User: What surface does this nanobody cover on its target, the H/ACA RNA-protein complex protein Gar1 from a Thermoproteota archaeon?

Target: MKLIGVVSHISKSKKIIVKAENIPKLNSETFTEEKEPIGIVIDIMGPVNNPYISIKPFIKENLERFLNKKVYVK

Starting nanobody: QVQLQESGGGLVQPGGSLRLSCAASGSGGDFIYQGWYRQAPGKQRELVAAIFYGGFTTYADSVKGRFTISRDNAKNTVYLQMNSLKPEDTAVYYCTAFDASEFKLYWGQGTQVTVSS

The two are predicted to dock like this:
Amino acid sequence: MKLIGVVSHISKSKKIIVKAENIPKLNSETFTEEKEPIGIVIDIMGPVNNPYISIKPFIKENLERFLNKKVYVK
Amino acid sequence: QVQLQESGGGLVQPGGSLRLSCAASGSGGDFIYQGWYRQAPGKQRELVAAIFYGGFTTYADSVKGRFTISRDNAKNTVYLQMNSLKPEDTAVYYCTAFDASEFKLYWGQGTQVTVSS
């Protein structure tokens, strides 16, 4: 699995926001380092030199458990 | 709507085996993944295993090598073969399925697994 970044925060609309290290394809499935499914990449945002990835989570409860976790695609 | 029906839980001695089943019914059917989570008393719900549409599987480190997730597409059923069971595996096990067309996660009602001498 390839690292795409680290979870920065949870948005007001309950999206998981990742500070990007590598830009994934839209609609990619995402995973924690522990291989738990997180959600689907729905947007790439922010300035060219500081991009962020927006993930729509599969499970909407307790999203704070993802804060500061590394995020991967397969 | 998708309905998930779990079976196969119960009481087993340490070192024993159980096979959990999760039958899916309804008009869904394009699942991105199906899987199993578990929750022990006083703990957060945690991933056990998942199987994705293309056959990719993932396992929690605590069950790797002991548990196997599989799918029978003809029966629309996902299985969890649980071998070498430990007291630490005692939990309620929940089946899940994620429907891509609705972007919706379905949960089963849970089945109790108790590993005790």
């Amino acid at each position: 699995m390839k690292l795409i970044g680290v979870v920065s925060h949870i948005s007001k609309s309950k999206k998981i926001i990742v500070k990007a290290e590598n830009i994934p394809k839209l609609n990619s499935e995402t995973f924690t380092e522990e291989k738990e499914p997180i959600g689907i990449v729905i947007d790439i945002m922010g300035p060219v030199n500081n991009p962020y990835i927006s993930i729509k989570p599969f499970i909407k409860e307790n999203l704070e458990r993802f804060l500061n976790k590394k995020v991967y695609v397969k | 709507q998708v309905q998930l029906q779990e079976s196969g839980g119960g009481l087993v001695q340490p070192g024993g085996s159980l096979r959990l089943s999760c039958a899916a019914s309804g008009s869904g059917g394009d699942f991105i993944y199906q899987g199993w989570y578990r929750q022990a008393p006083g703990k957060q719900r945690e991933l056990v295993a998942a199987i994705f549409y293309g056959g990719f599987t993932t396992y929690a480190d605590s069950v790797k090598g002991r548990f196997t997730i599989s799918r029978d597409n003809a029966k629309n059923t996902v299985y969890l073969q649980m071998n070498s069971l430990k007291p630490e595996d005692t939990a309620v096990y929940y089946c899940t399925a994620f429907d891509a067309s609705e972007f919706k996660l379905y949960w089963g009602q849970g089945t109790q697994v108790t590993v005790s001498s």

Advisor: It covers a patch of strands and loops where hydrophobic side chains lie among glutamates and lysines. All structures and binding effects here are model predictions, with nothing measured. Numbering runs sequentially along each chain and follows no antibody scheme.

User: The binder's Phe98, in CDR3, rests against target Phe58. What does F98T do?

Advisor: This swap is predicted to weaken binding, so the starting design remains the baseline, the best design so far. The variant has no reliable pose to inspect, but a small, polar threonine probably cannot replace the contact between two rings.

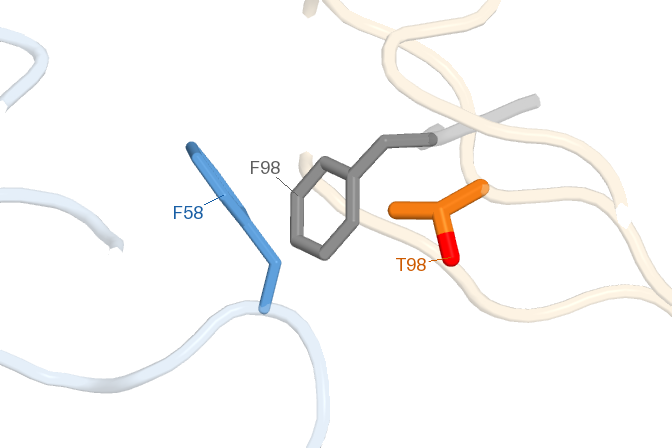
F98T is shown by target Phe58, with the old side chain gray, the new one orange and the target's residues blue. Only one of the repeated predictions is pictured each time, with dashes for its possible hydrogen bonds; a bond that most other predictions lack is treated as absent in the text.

User: Also in CDR3, Phe103 contacts Gar1's Ile40 and Lys56. How does F103V fare?

Advisor: Valine is expected to reduce affinity, and the baseline stays. The variant's placement is uncertain, though a short, branched side chain may fail to span the isoleucine and the lysine's hydrocarbon stem.

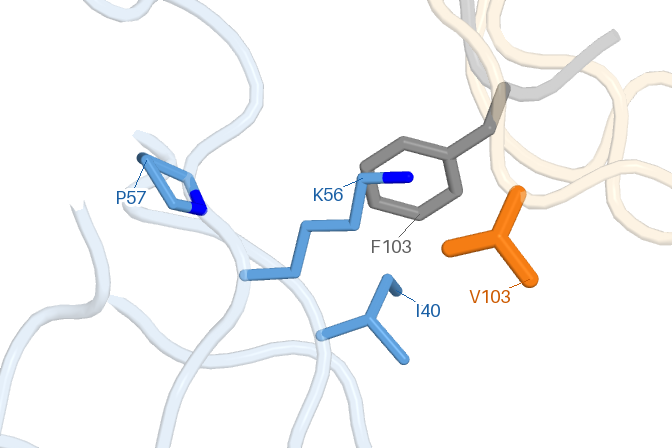
F103V appears with target Ile40, Lys56 and Pro57.

User: What about F56M in CDR2, where the ring touches target Phe31 and Lys74?

Advisor: The prediction is weaker binding, so Phe56 is kept. No dependable pose emerges. Methionine is hydrophobic but flexible, and it may be a poor substitute for a flat ring beside Gar1's Phe31.

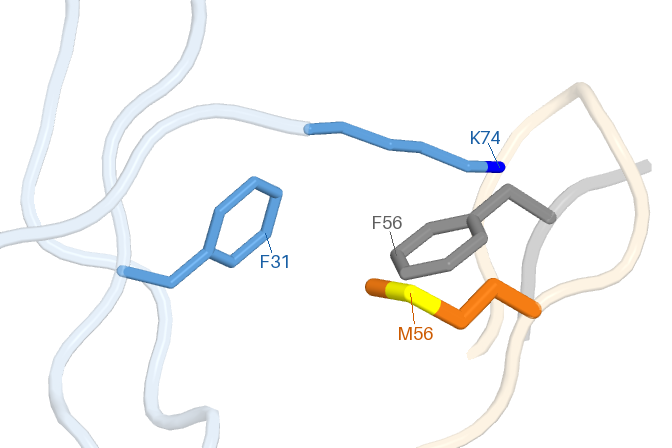
F56M is drawn beside target Phe31 and Lys74.

User: Phe52 of CDR2 lies against Gar1's Glu29, Phe31 and Pro37. What happens with F52L?

Advisor: The swap is expected to reduce affinity and is dropped. The model cannot place this variant with confidence. Plausibly, it takes the breadth of a ring to cover these neighbours together.

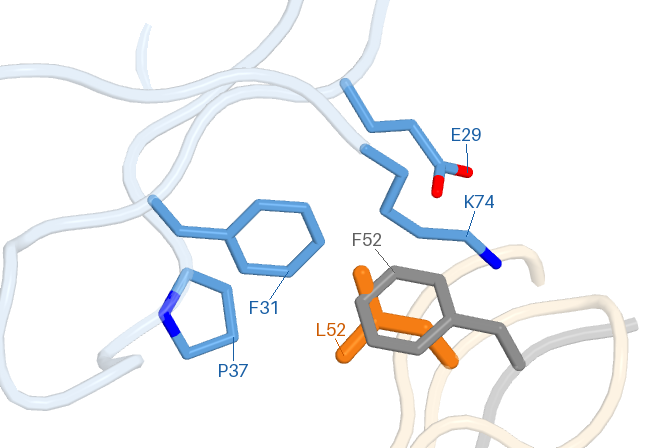
Target Glu29, Phe31, Pro37 and Lys74 surround the F52L swap.

User: In CDR1, Tyr33 sits on target Pro37 and Phe58. What is the effect of Y33F?

Advisor: It is predicted to strengthen binding, and this variant becomes the baseline. Phe33 touches the same target residues. Only the hydroxyl is gone, which suggests that it costs something to shield that polar group from water on a nonpolar patch.

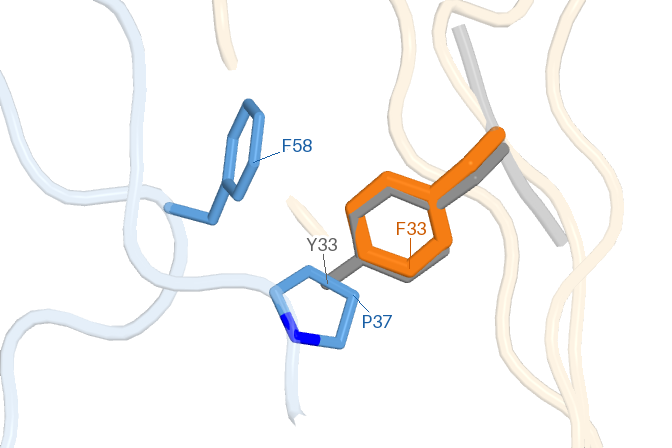
Y33F is shown with target Pro37 and Phe58.

User: Ala100 in CDR3 has no consistent contact with Gar1. What comes of A100R?

Advisor: Arginine is expected to enhance affinity, so it joins Y33F in the baseline. It makes no consistent contact either, leaving the gain unexplained by the interface. Longer-range attraction to the target's glutamates is only a possibility.

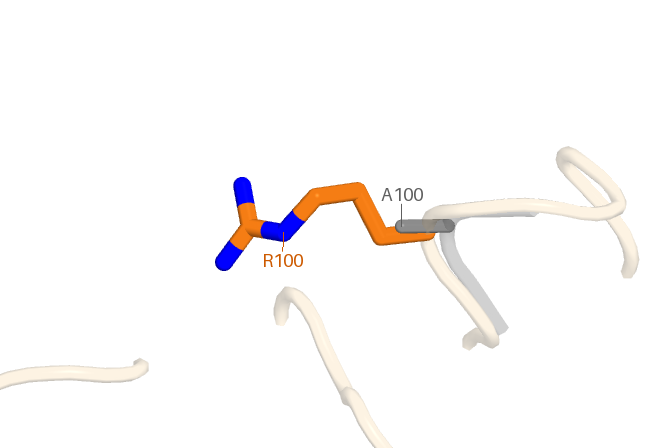
A100R is shown with no target residue near enough to draw.

User: Thr58 of CDR2 hydrogen-bonds to the backbone of target Lys35. How about T58D?

Advisor: Binding is predicted to weaken greatly, and threonine stays. There is no trustworthy pose for the variant. The site may prefer a compact, neutral hydrogen-bonding group, whereas aspartate is charged and normally cannot donate a hydrogen bond through its side chain.

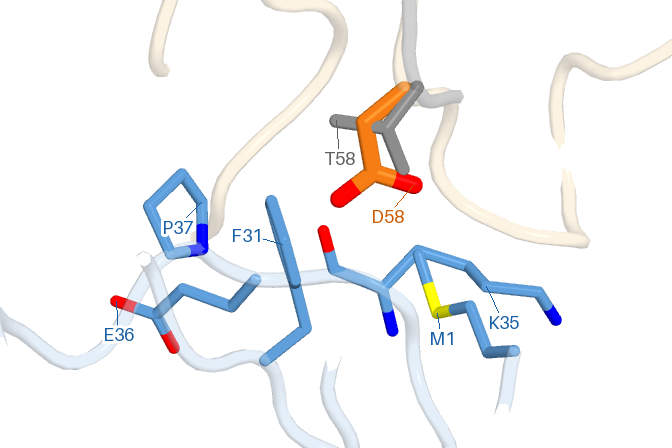
T58D is laid onto the earlier design's pose, among target Met1, Phe31, Lys35, Glu36 and Pro37.

User: Back at the binder's Phe56, which meets target Phe31 and Lys74, what does F56L give?

Advisor: It is expected to reduce affinity, leaving the baseline unchanged. Leucine still reaches both partners. Together with the methionine result, this suggests that a flat aromatic face matters here beyond simple hydrophobicity.

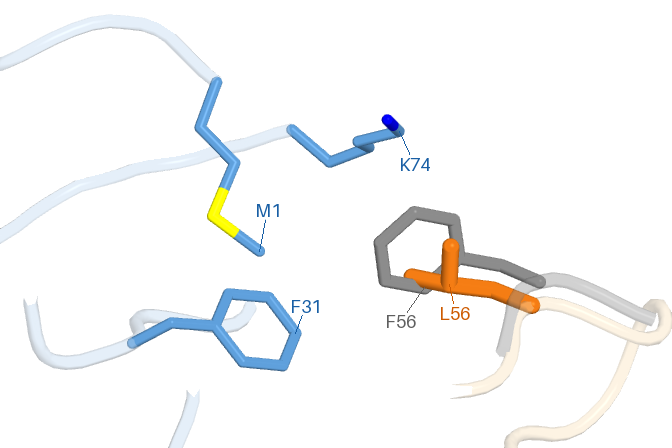
F56L appears alongside target Met1, Phe31 and Lys74.

User: And T58R, replacing the CDR2 threonine that bonds to the backbone of Gar1's Lys35?

Advisor: A large reduction in affinity is expected, so the swap is discarded. Arginine lies against target Met1, Phe31 and Lys35 without the backbone hydrogen bond, and the binder's framework Leu47 loses contact with target Glu36. Since either charge fares badly, threonine's small size and hydroxyl are the likely assets.

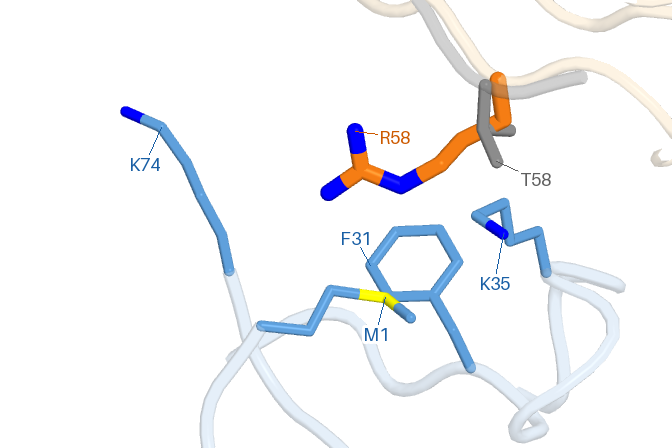
T58R is drawn with target Met1, Phe31, Lys35 and Lys74.

User: CDR1 now has Phe33 on target Pro37 and Phe58. What does F33V do?

Advisor: It is predicted to weaken binding sharply, and the baseline keeps Phe33. The pose is too uncertain to read contacts from. This position can spare tyrosine's hydroxyl but apparently needs the ring, a shape well suited to stacking on proline and phenylalanine.

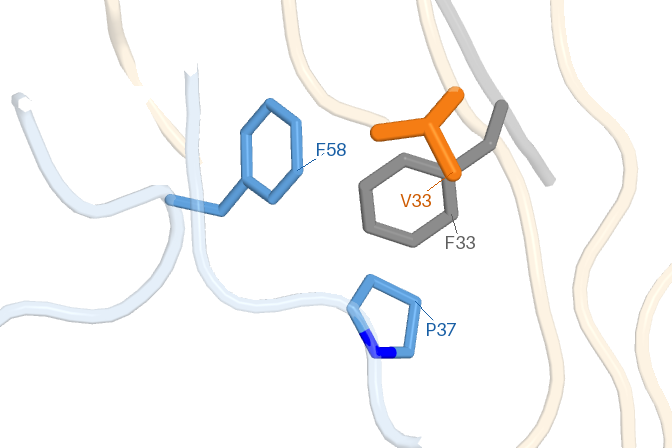
F33V is shown next to target Pro37 and Phe58.

User: In the current baseline, Phe103 of CDR3 touches target Ile40, Lys56 and Pro57. How does F103W compare?

Advisor: Tryptophan is expected to enhance affinity and is carried forward. It fits against Gar1's Ile40, Lys56 and Phe58 and hydrogen-bonds to the backbone of Pro57. The indole probably helps through both its broader surface and its NH, a donor that phenylalanine's ring lacks.

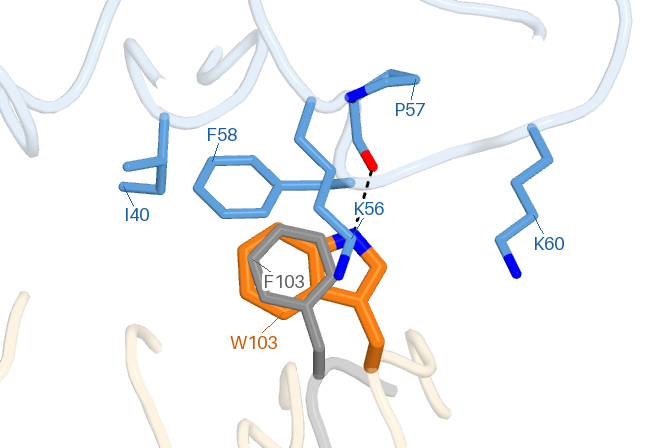
F103W appears among target Ile40, Lys56, Pro57, Phe58 and Lys60.

User: Asp30 in CDR1 makes no lasting target contact. What about D30G?

Advisor: Predicted affinity is about the same, so the baseline retains aspartate. Glycine makes no lasting contact either, and this side chain seems to matter little to the interface.

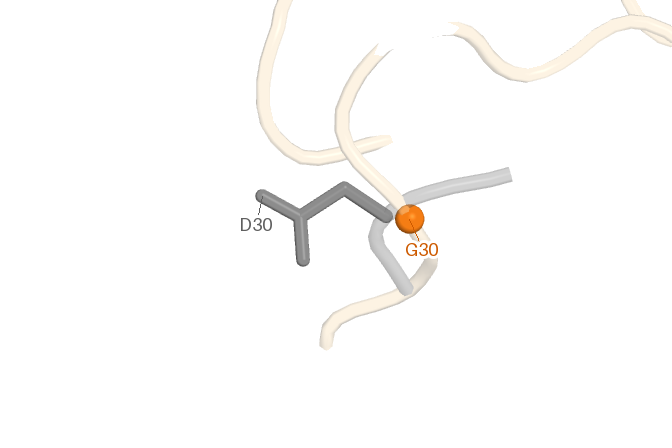
D30G is shown without target residues, as none is close enough.

User: What follows from F52I, at the CDR2 ring that covers target Glu29, Phe31 and Pro37?

Advisor: This variant is predicted to bind far more weakly and is set aside. Isoleucine reaches only Gar1's Phe31. Other contacts vanish too: binder Leu47 with target Lys35, binder Phe56 with target Met1, and binder Thr58 with target Phe31. With leucine also unfavorable, the ring likely helps seat this whole side of the nanobody.

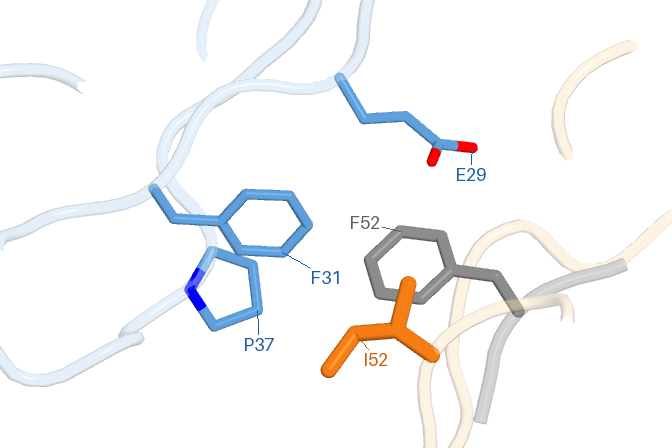
F52I is drawn with target Glu29, Phe31 and Pro37.

User: Thr57 is also in CDR2, with no stable contact to Gar1. How does T57I turn out?

Advisor: Affinity is expected to stay essentially unchanged, and the swap is not adopted. Isoleucine also finds no stable partner. Although its neighbours in the chain both touch the target, added hydrophobic bulk here seems to have nothing to cover.

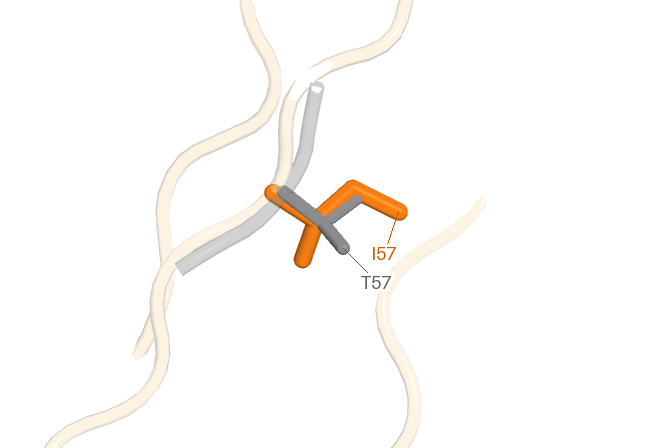
T57I appears with no target residue within drawing range.

User: With Trp103 in the baseline, the binder's Phe56 touches target Met1, Phe31 and Lys74. What does F56L do in this setting?

Advisor: Here it is predicted to weaken binding greatly, so phenylalanine remains. Leucine keeps Gar1's Phe31 and Lys74 but misses Met1. That lost contact may explain why the penalty is larger than before, and it again points to a need for the ring's reach.

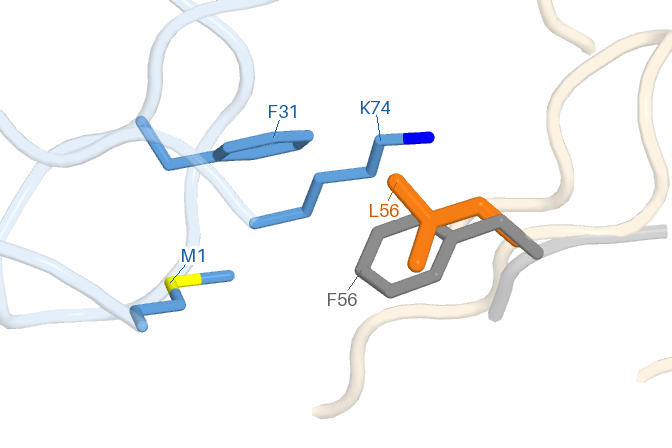
Target Met1, Phe31 and Lys74 are shown around F56L.

User: Trp103 in CDR3 contacts target Ile40, Lys56 and Phe58 and bonds to the Pro57 backbone. What about W103K?

Advisor: Lysine is expected to reduce affinity steeply, and tryptophan stays. The new side chain only grazes target Asn27 and Ile40, and the nanobody shifts. Its Arg100 gains a salt bridge with target Glu29, but its framework Tyr37 loses both the hydrogen bond and the packing with target Glu36, and its Leu47 parts from target Lys35. As with valine, losing a broad ring probably removes an anchor, and the new salt bridge does not make up for it.

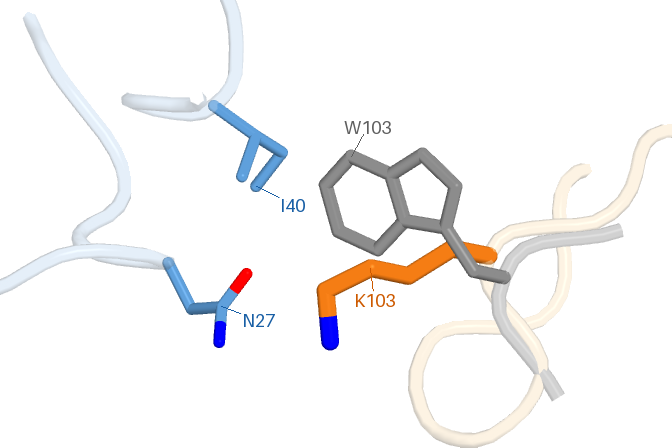
W103K is shown by target Asn27 and Ile40, with the old binder laid onto the new pose.

User: Leu105 of CDR3 leans on target Ile59. What is the result of L105A?

Advisor: The swap is predicted to strengthen binding and enters the baseline. Alanine hardly reaches Ile59, but the binder's framework Trp107 now settles against that residue, regaining a contact seen in the starting design. Trimming the leucine may give the larger ring room to approach.

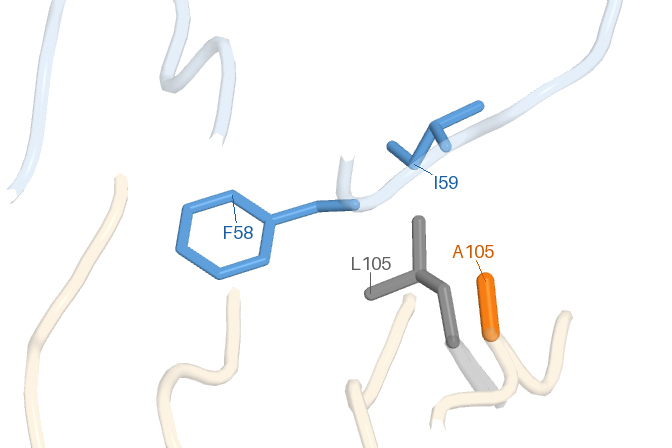
L105A is drawn beside target Phe58 and Ile59.

User: Which design comes out best overall?

Advisor: The one combining Y33F, A100R, F103W and L105A. It is predicted to bind far more strongly than the starting nanobody, and its interface is modelled with confidence.

Final nanobody: QVQLQESGGGLVQPGGSLRLSCAASGSGGDFIFQGWYRQAPGKQRELVAAIFYGGFTTYADSVKGRFTISRDNAKNTVYLQMNSLKPEDTAVYYCTAFDRSEWKAYWGQGTQVTVSS

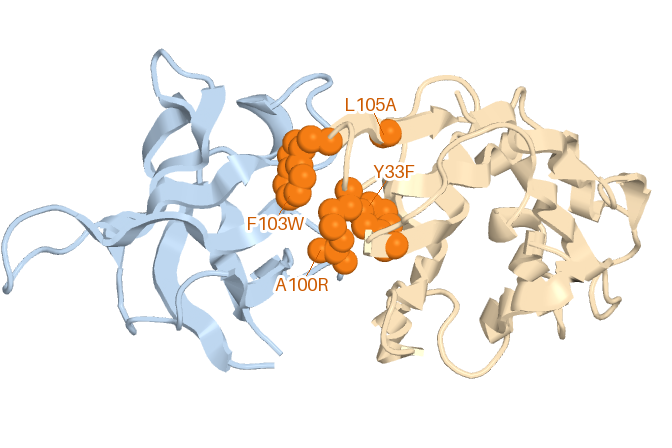
The whole final complex shows Gar1 in pale blue and the nanobody in pale orange, with side chains that differ from the start as orange spheres.

User: What does this target want from a binder?

Advisor: The predictions favor aromatic rings over Gar1's exposed hydrophobic side chains. The binder's Phe52 and Phe56 share target Phe31, its Phe33 covers target Pro37 and Phe58, and its Phe98 also meets target Phe58. At binder position 103, tryptophan is the best residue tried, pairing a wide face with a hydrogen bond to the target backbone. A small side chain is preferred at 105, apparently letting the binder's Trp107 reach target Ile59, and arginine is favored at 100 for reasons the contacts do not reveal.

Polar contacts accompany the rings. The binder's Thr58 bonds to the backbone of target Lys35, and its Tyr37 bonds to target Glu36. In the final model, framework Arg45 and Asp61 form salt bridges with target Glu61 and Lys35, respectively, though no swap tests the framework.

The predictions argue against replacing the interface rings with aliphatic or polar side chains, even when some contacts survive, and against putting a charge at binder position 58 or a lysine at 103.